# Fitting a helical minibinder to flagellar protein FliT

How can a small protein cover a surface that mixes oily side chains with charged and polar ones? Burying hydrocarbon generally pays, but a polar group stripped of water needs a new partner. That is the problem posed by this largely helical site on flagellar protein FliT from Burkholderiaceae.

The target sequence is: MTTDTLNQALHLTHAMQSATALRDWERVAALADARSPLLMGLSPEQTPEALDTIRRIMEIDASIAQDAQADRDQLAQQFTASRERIRAAGLYQATGML

The starting binder, 91 residues long, is: LKKMLKKLEKKVKKAKKLIKKVAKEAVEEGDEGAALEAFLYYHLAFAAYALAMVIAAQIGDEESEKTLKRIEKTYKEVEKIYKEMEKELAS

Every structure and binding outcome here comes from computation, not from measurement. Each variant is made from the incumbent, the best design so far, and compared with it. Target residues are marked as FliT's; all others belong to the binder.

## Leu44→Ala

Problem: Leu44, in helix 2, rests against FliT Asp61 and Ala65. What follows from shortening it to alanine?

Solution: The variant ranks worse than the start, and the model cannot place it reliably. The leucine probably fills space that a methyl group cannot.

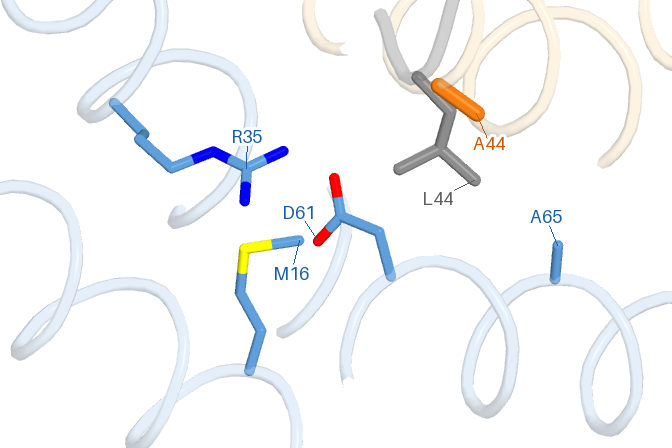
Leu44→Ala near FliT Asp61 and Ala65, with the old side chain gray, the new one orange and target residues blue. Throughout, dashed lines are the polar contacts of just the one model drawn; the discussion ignores those that don't recur across predictions.

## Leu44→Glu

Problem: What if the same leucine, beside FliT Asp61, becomes glutamate?

Solution: Predicted affinity falls steeply, and no dependable pose emerges. Burying one carboxylate beside another likely adds repulsion to the loss of hydrophobic packing.

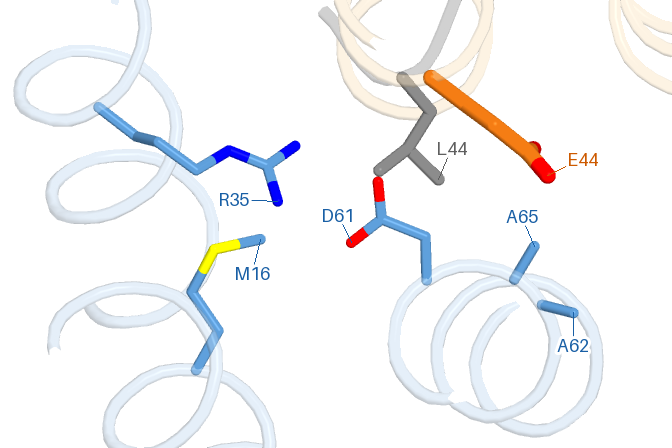
Leu44→Glu with FliT Arg35, Asp61 and Ala65.

## Ala35→Thr, Glu37→Asn and Gln58→Leu

Problem: Along helix 2, Ala35 touches FliT Phe79, Glu37 meets FliT Leu75 and forms a salt bridge with FliT Arg72, and Gln58 hydrogen-bonds to the backbone of FliT Gln46. How do threonine, asparagine and leucine fare in their places?

Solution: They underperform badly in silico, leaving the pose uncertain. Lost polar pairings may contribute, but no single substitution can be blamed.

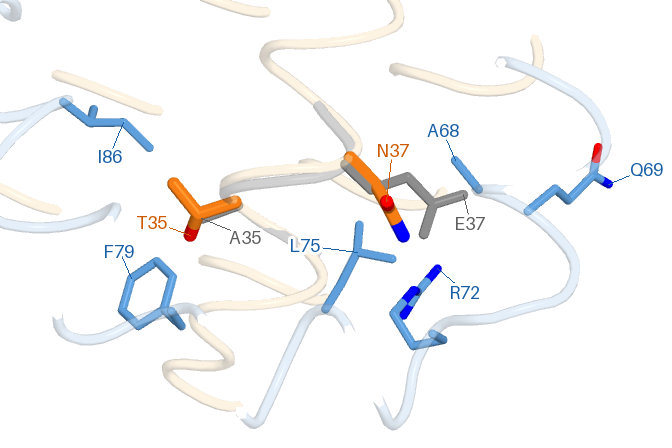
Glu37→Asn and Ala35→Thr, laid onto the earlier pose, with FliT Arg72, Leu75 and Phe79.

## Phe46→Lys

Problem: Phe46, in helix 2, lies against FliT Ser36 and Met40. What does exchanging its ring for lysine do?

Solution: The variant ranks far better and becomes the incumbent. Lys46 keeps both neighbors, Ala50 gains FliT Met40, and Gln58 loses its bond to FliT Gln46. These contacts hardly explain so large a gain. Perhaps lysine suits a partly exposed spot, packing with its carbons while its charge stays in water.

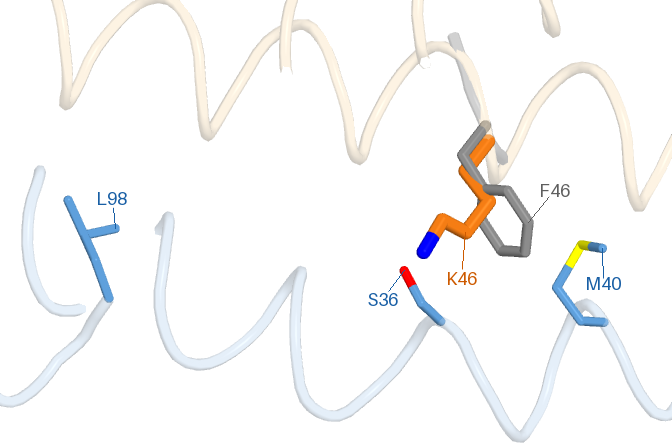
Phe46→Lys beside FliT Ser36 and Met40.

## Phe39→Glu, Leu44→Arg and Ala57→Met

Problem: In helix 2, Phe39 covers FliT Ala29 and Asp33, Leu44 meets FliT Asp61 and Ala65, and Ala57 touches FliT Pro44. What happens with glutamate, arginine and methionine, respectively?

Solution: By the model, binding is much less likely, with no trustworthy pose. Glu39 may repel FliT Asp33, and losing Leu44 again looks costly, though the effects are not separated.

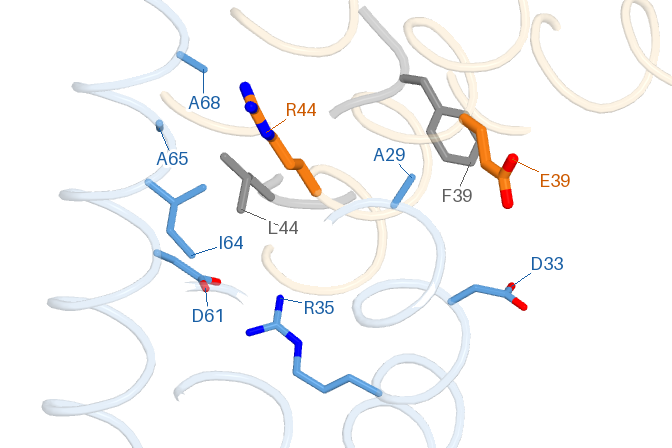
Leu44→Arg and Phe39→Glu with FliT Ala29, Asp33, Asp61 and Ala65.

## Lys11→Glu, Leu36→Thr and Phe39→Lys

Problem: Lys11, in helix 1, touches FliT Met58 and bonds to its backbone. In helix 2, Leu36 contacts FliT Trp25, Glu26 and Leu75, while Phe39 covers FliT Ala29 and Asp33. How do glutamate, threonine and lysine compare?

Solution: Together they outperform the incumbent in silico and are carried forward. Glu11 touches FliT Ala62, Thr36 retains FliT Trp25 and Glu26, and Lys39 adds a salt bridge to FliT Asp33, which loses its hydrogen bond from His43. The charge pair plausibly helps, but credit belongs to the set.

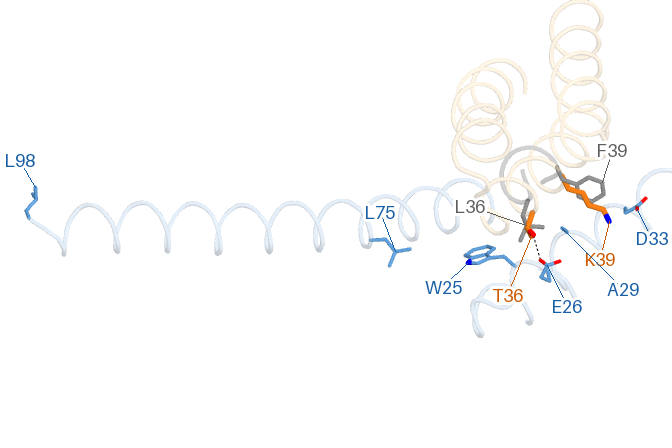
Leu36→Thr and Phe39→Lys with FliT Trp25, Glu26 and Asp33.

## Leu8→Lys, Ala47→Leu and Gln58→Arg

Problem: Leu8, in helix 1, leans on FliT Met58. In helix 2, Ala47 grazes FliT Arg35, Leu39 and Asp61, and Gln58 now bonds to the backbone of FliT Pro44. What comes of lysine, leucine and arginine here?

Solution: The combination is computed to be strongly unfavorable. The binder sits differently, with Lys8 pairing with FliT Asp33 and Leu47 meeting FliT Asp61, Ile64 and Ala65. The original arrangement presumably cannot accommodate all three.

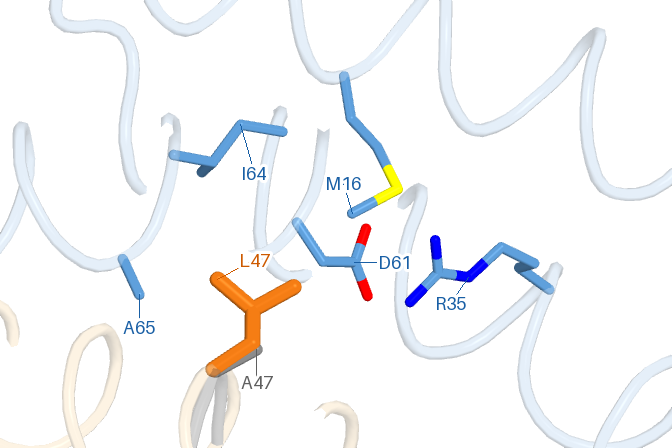
Ala47→Leu near FliT Asp61, Ile64 and Ala65, with the old binder laid onto the new pose.

## Leu1→Ala, Met4→Gln and Lys39→Met

Problem: Terminal Leu1 brushes FliT Leu51, Met4 in helix 1 contacts FliT Arg55 and Met58, and Lys39 pairs with FliT Asp33. What if they become alanine, glutamine and methionine?

Solution: The ranking hardly moves, so the incumbent stays. Gln4 keeps FliT Met58. The salt bridge goes, but His43 regains its hydrogen bond to FliT Asp33, possibly compensating.

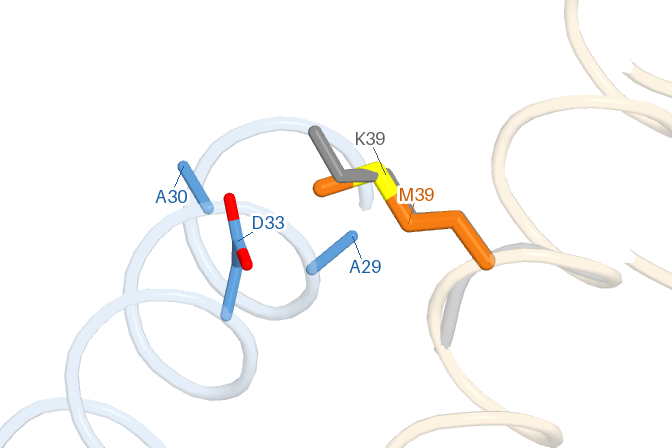
Lys39→Met beside FliT Ala29 and Asp33.

## Ala50→Gly

Problem: Ala50, in helix 2, nestles against FliT Leu39 and Met40. What is its methyl group worth?

Solution: Predicted affinity is about level, and alanine stays. Glycine only skims those residues, suggesting that this small contact contributes little.

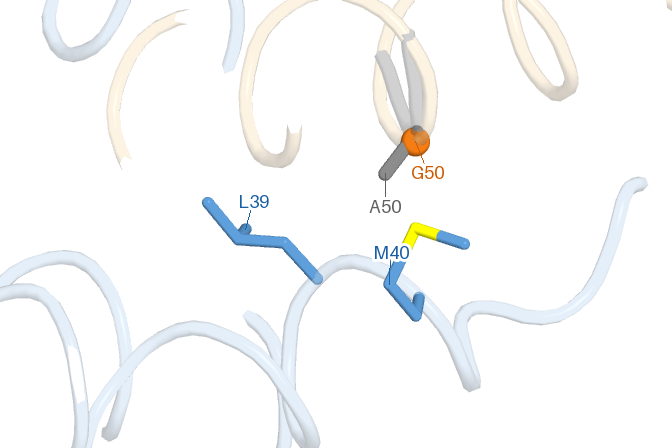
Ala50→Gly opposite FliT Leu39 and Met40.

## Lys14→Tyr, Thr36→Asn and Leu51→Met

Problem: Lys14, in helix 1, hydrogen-bonds to FliT Gln66. In helix 2, Thr36 touches FliT Trp25 and Glu26, and Leu51 meets FliT Ile54 and Ile57. Where do tyrosine, asparagine and methionine rank?

Solution: They rank about even and are not kept. Tyr14 bonds to FliT Gln69 and Met51 adds FliT Met58, while Asn36 loses FliT Trp25. Gains and losses may cancel.

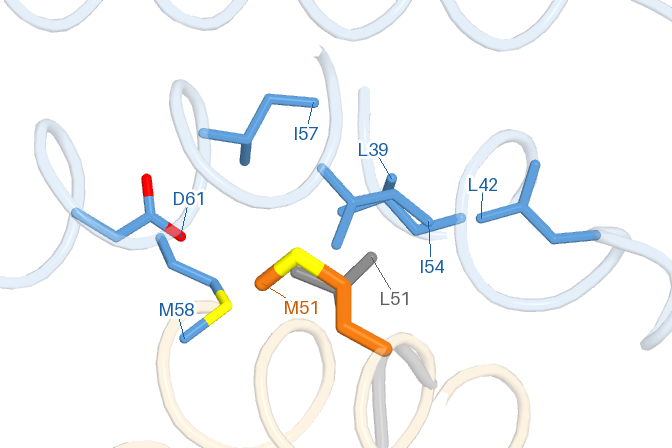
Leu51→Met among FliT Ile54, Ile57 and Met58.

## Ala47→Leu

Problem: Ala47 scarcely reaches FliT Arg35, Leu39 and Asp61. What does leucine do here on its own?

Solution: The variant ranks far worse. Leu47 contacts FliT Arg35 and Leu39, but Lys39 loses FliT Asp33 and Tyr49 loses FliT Met40. The added bulk probably wedges helix 2 away from its partners.

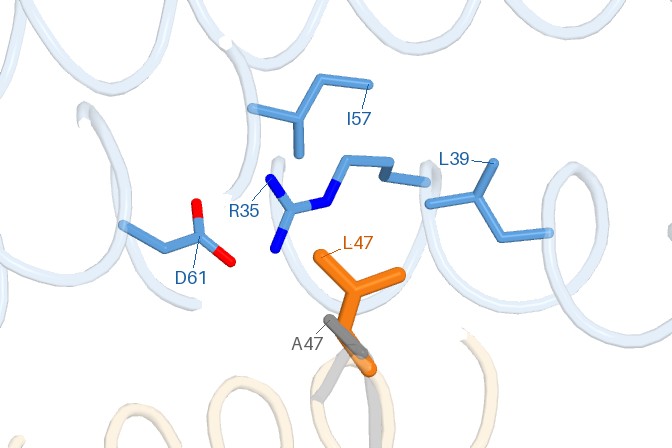
Ala47→Leu with FliT Arg35, Leu39 and Asp61.

## Leu40→Phe, His43→Ala and Gln58→Asn

Problem: In helix 2, Leu40 sits among FliT Trp25, Val28, Ala29 and Ile64. His43 touches FliT Ala32 and Asp33 and hydrogen-bonds to FliT Ser36, while Gln58 bonds to FliT Pro44. How do phenylalanine, alanine and asparagine perform?

Solution: Predicted affinity falls sharply. Phe40 keeps the same neighbors and Asn58 the backbone bond, but Ala43 retains only FliT Ala32. Losing histidine is a plausible cause, as is crowding by the new ring.

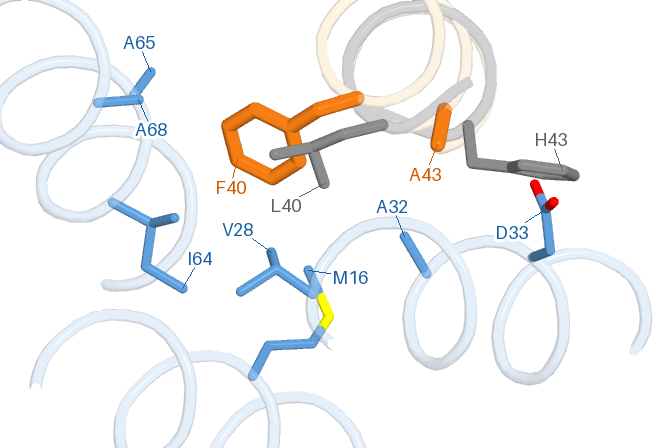
Leu40→Phe and His43→Ala with FliT Val28, Ala32, Asp33 and Ile64.

## Leu18→Gln, Glu25→Gln and Asp31→Tyr

Problem: Leu18, in helix 1, touches FliT Gln69. Glu25, further along, and Asp31, in the following loop, form salt bridges with FliT Arg72. What follows from two glutamines and a tyrosine?

Solution: This variant underperforms in silico. Gln18 keeps its contact, but both salt bridges vanish, which is the likeliest explanation.

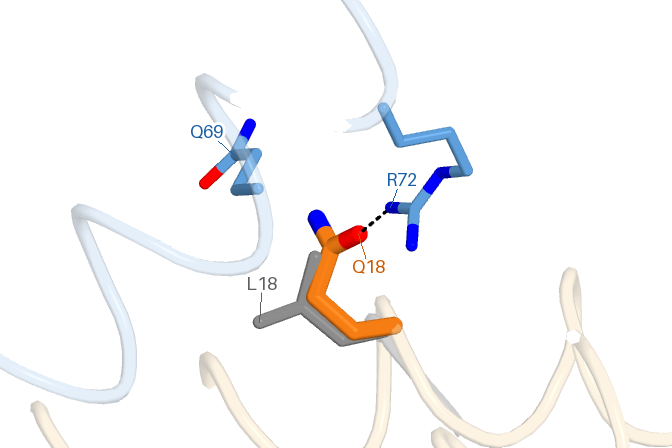
Leu18→Gln near FliT Gln69 and Arg72.

## Lys21→Glu

Problem: Lys21, in helix 1, makes glancing contact with FliT Asp73. What does reversing its charge do?

Solution: The effect is computed to be roughly neutral, and lysine remains. Glu21 has no persistent target contact and can probably turn toward water.

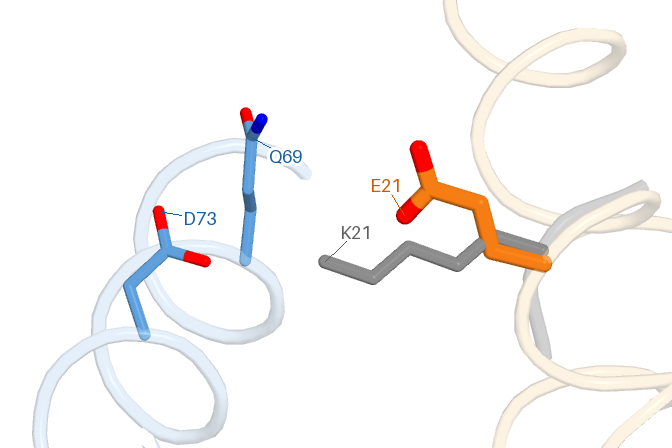
Lys21→Glu near FliT Gln69 and Asp73.

## Gly33→Tyr

Problem: Gly33, early in helix 2, lies just within reach of FliT Arg72. How does tyrosine compare?

Solution: The two rank alike, so glycine stays. Val22 gains contact with FliT Arg72, but the ring only grazes it and presumably remains mostly exposed.

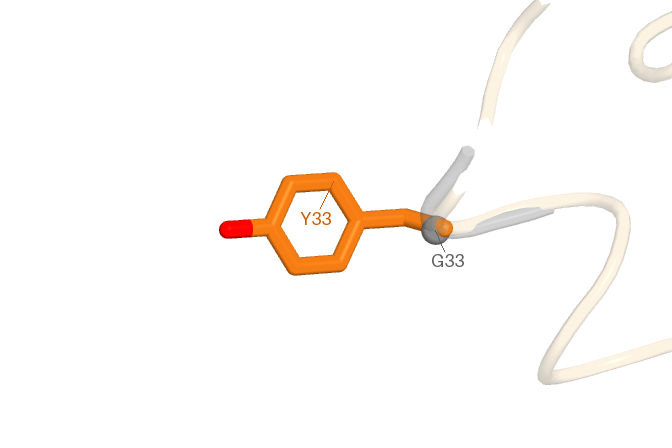
Gly33→Tyr, with no target residue close enough to be drawn.

## Val22→Pro

Problem: Val22, in helix 1, brushes FliT Arg72. What happens with proline?

Solution: Predicted affinity holds steady, and valine is retained. Pro22 settles against the arginine, perhaps offsetting the strain proline usually brings to a helix.

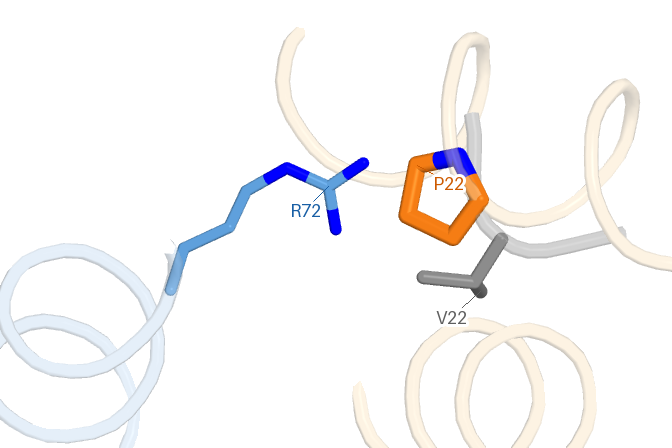
Val22→Pro beside FliT Arg72.

## Glu37→Ile

Problem: Glu37 lies against FliT Arg72 and pairs with its charge. What does a branched hydrocarbon do instead?

Solution: Predicted affinity rises, making this the incumbent. Ile37 touches FliT Trp25, Ala68 and Arg72, and Tyr41 gains a hydrogen bond to the backbone of FliT Gln69. Nonpolar packing seems worth more here than the salt bridge, perhaps because Glu25 and Asp31 still pair with the arginine.

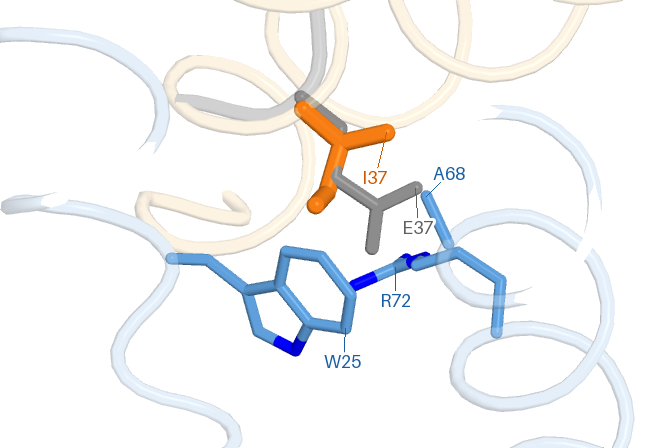
Glu37→Ile among FliT Trp25, Ala68 and Arg72.

## Thr36→Tyr

Problem: Thr36 contacts FliT Trp25 and Glu26, now hydrogen-bonding to the latter. How does tyrosine fare?

Solution: By the model, binding is about equally likely, and threonine stays. Tyr36 keeps both neighbors without the hydrogen bond, suggesting a tolerant position.

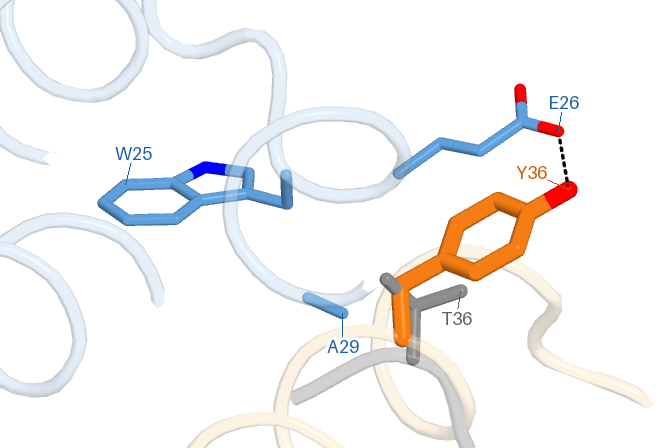
Thr36→Tyr with FliT Trp25, Glu26 and Ala29.

## Lys14→Ser

Problem: Lys14 now lightly touches FliT Gln66 and Gln69. What comes of shortening it to serine?

Solution: The ranking is essentially unchanged, and the incumbent stands. Ser14 makes no lasting target contact, so the lysine apparently contributes little.

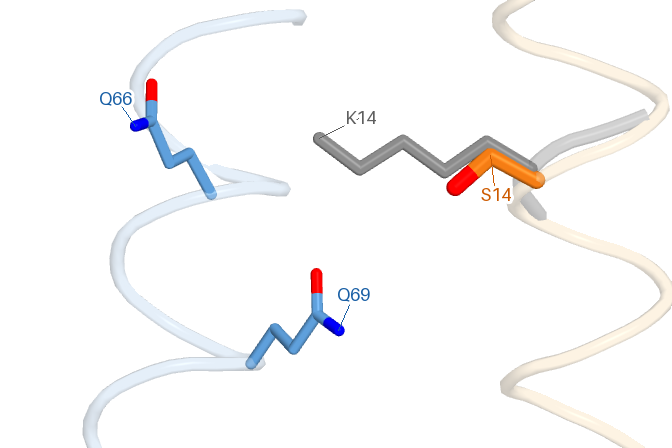
Lys14→Ser near FliT Gln66 and Gln69.

## What FliT wants from a binder

The best design overall carries Lys11→Glu, Leu36→Thr, Glu37→Ile, Phe39→Lys and Phe46→Lys. It ranks far better than the start, with a confidently predicted interface.

Its sequence is: LKKMLKKLEKEVKKAKKLIKKVAKEAVEEGDEGAATIAKLYYHLAKAAYALAMVIAAQIGDEESEKTLKRIEKTYKEVEKIYKEMEKELAS

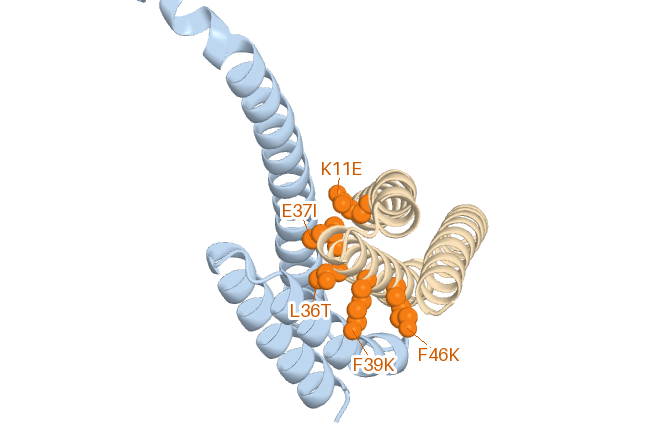
The whole final complex, with FliT pale blue, the binder pale orange and side chains that differ from the start as orange spheres.

The predictions favor an interface carried by helix 2. Its nonpolar positions include Ile37 and Leu40 near FliT Trp25, Leu44 against FliT Asp61 and Ala65, and a small Ala47. Beside FliT Met40, they strongly prefer lysine to phenylalanine at position 46.

On the weaker evidence of combined substitutions, they also favor His43 bonding to FliT Ser36, a polar partner such as Lys39 for FliT Asp33, and acids at positions 25 and 31 facing FliT Arg72. Binder positions 14, 21, 22, 33, 36 and 50 tolerate the replacements tried. The predictions argue against shrinking or charging Leu44, putting leucine's bulk at position 47, and probably against removing both acids from around the arginine.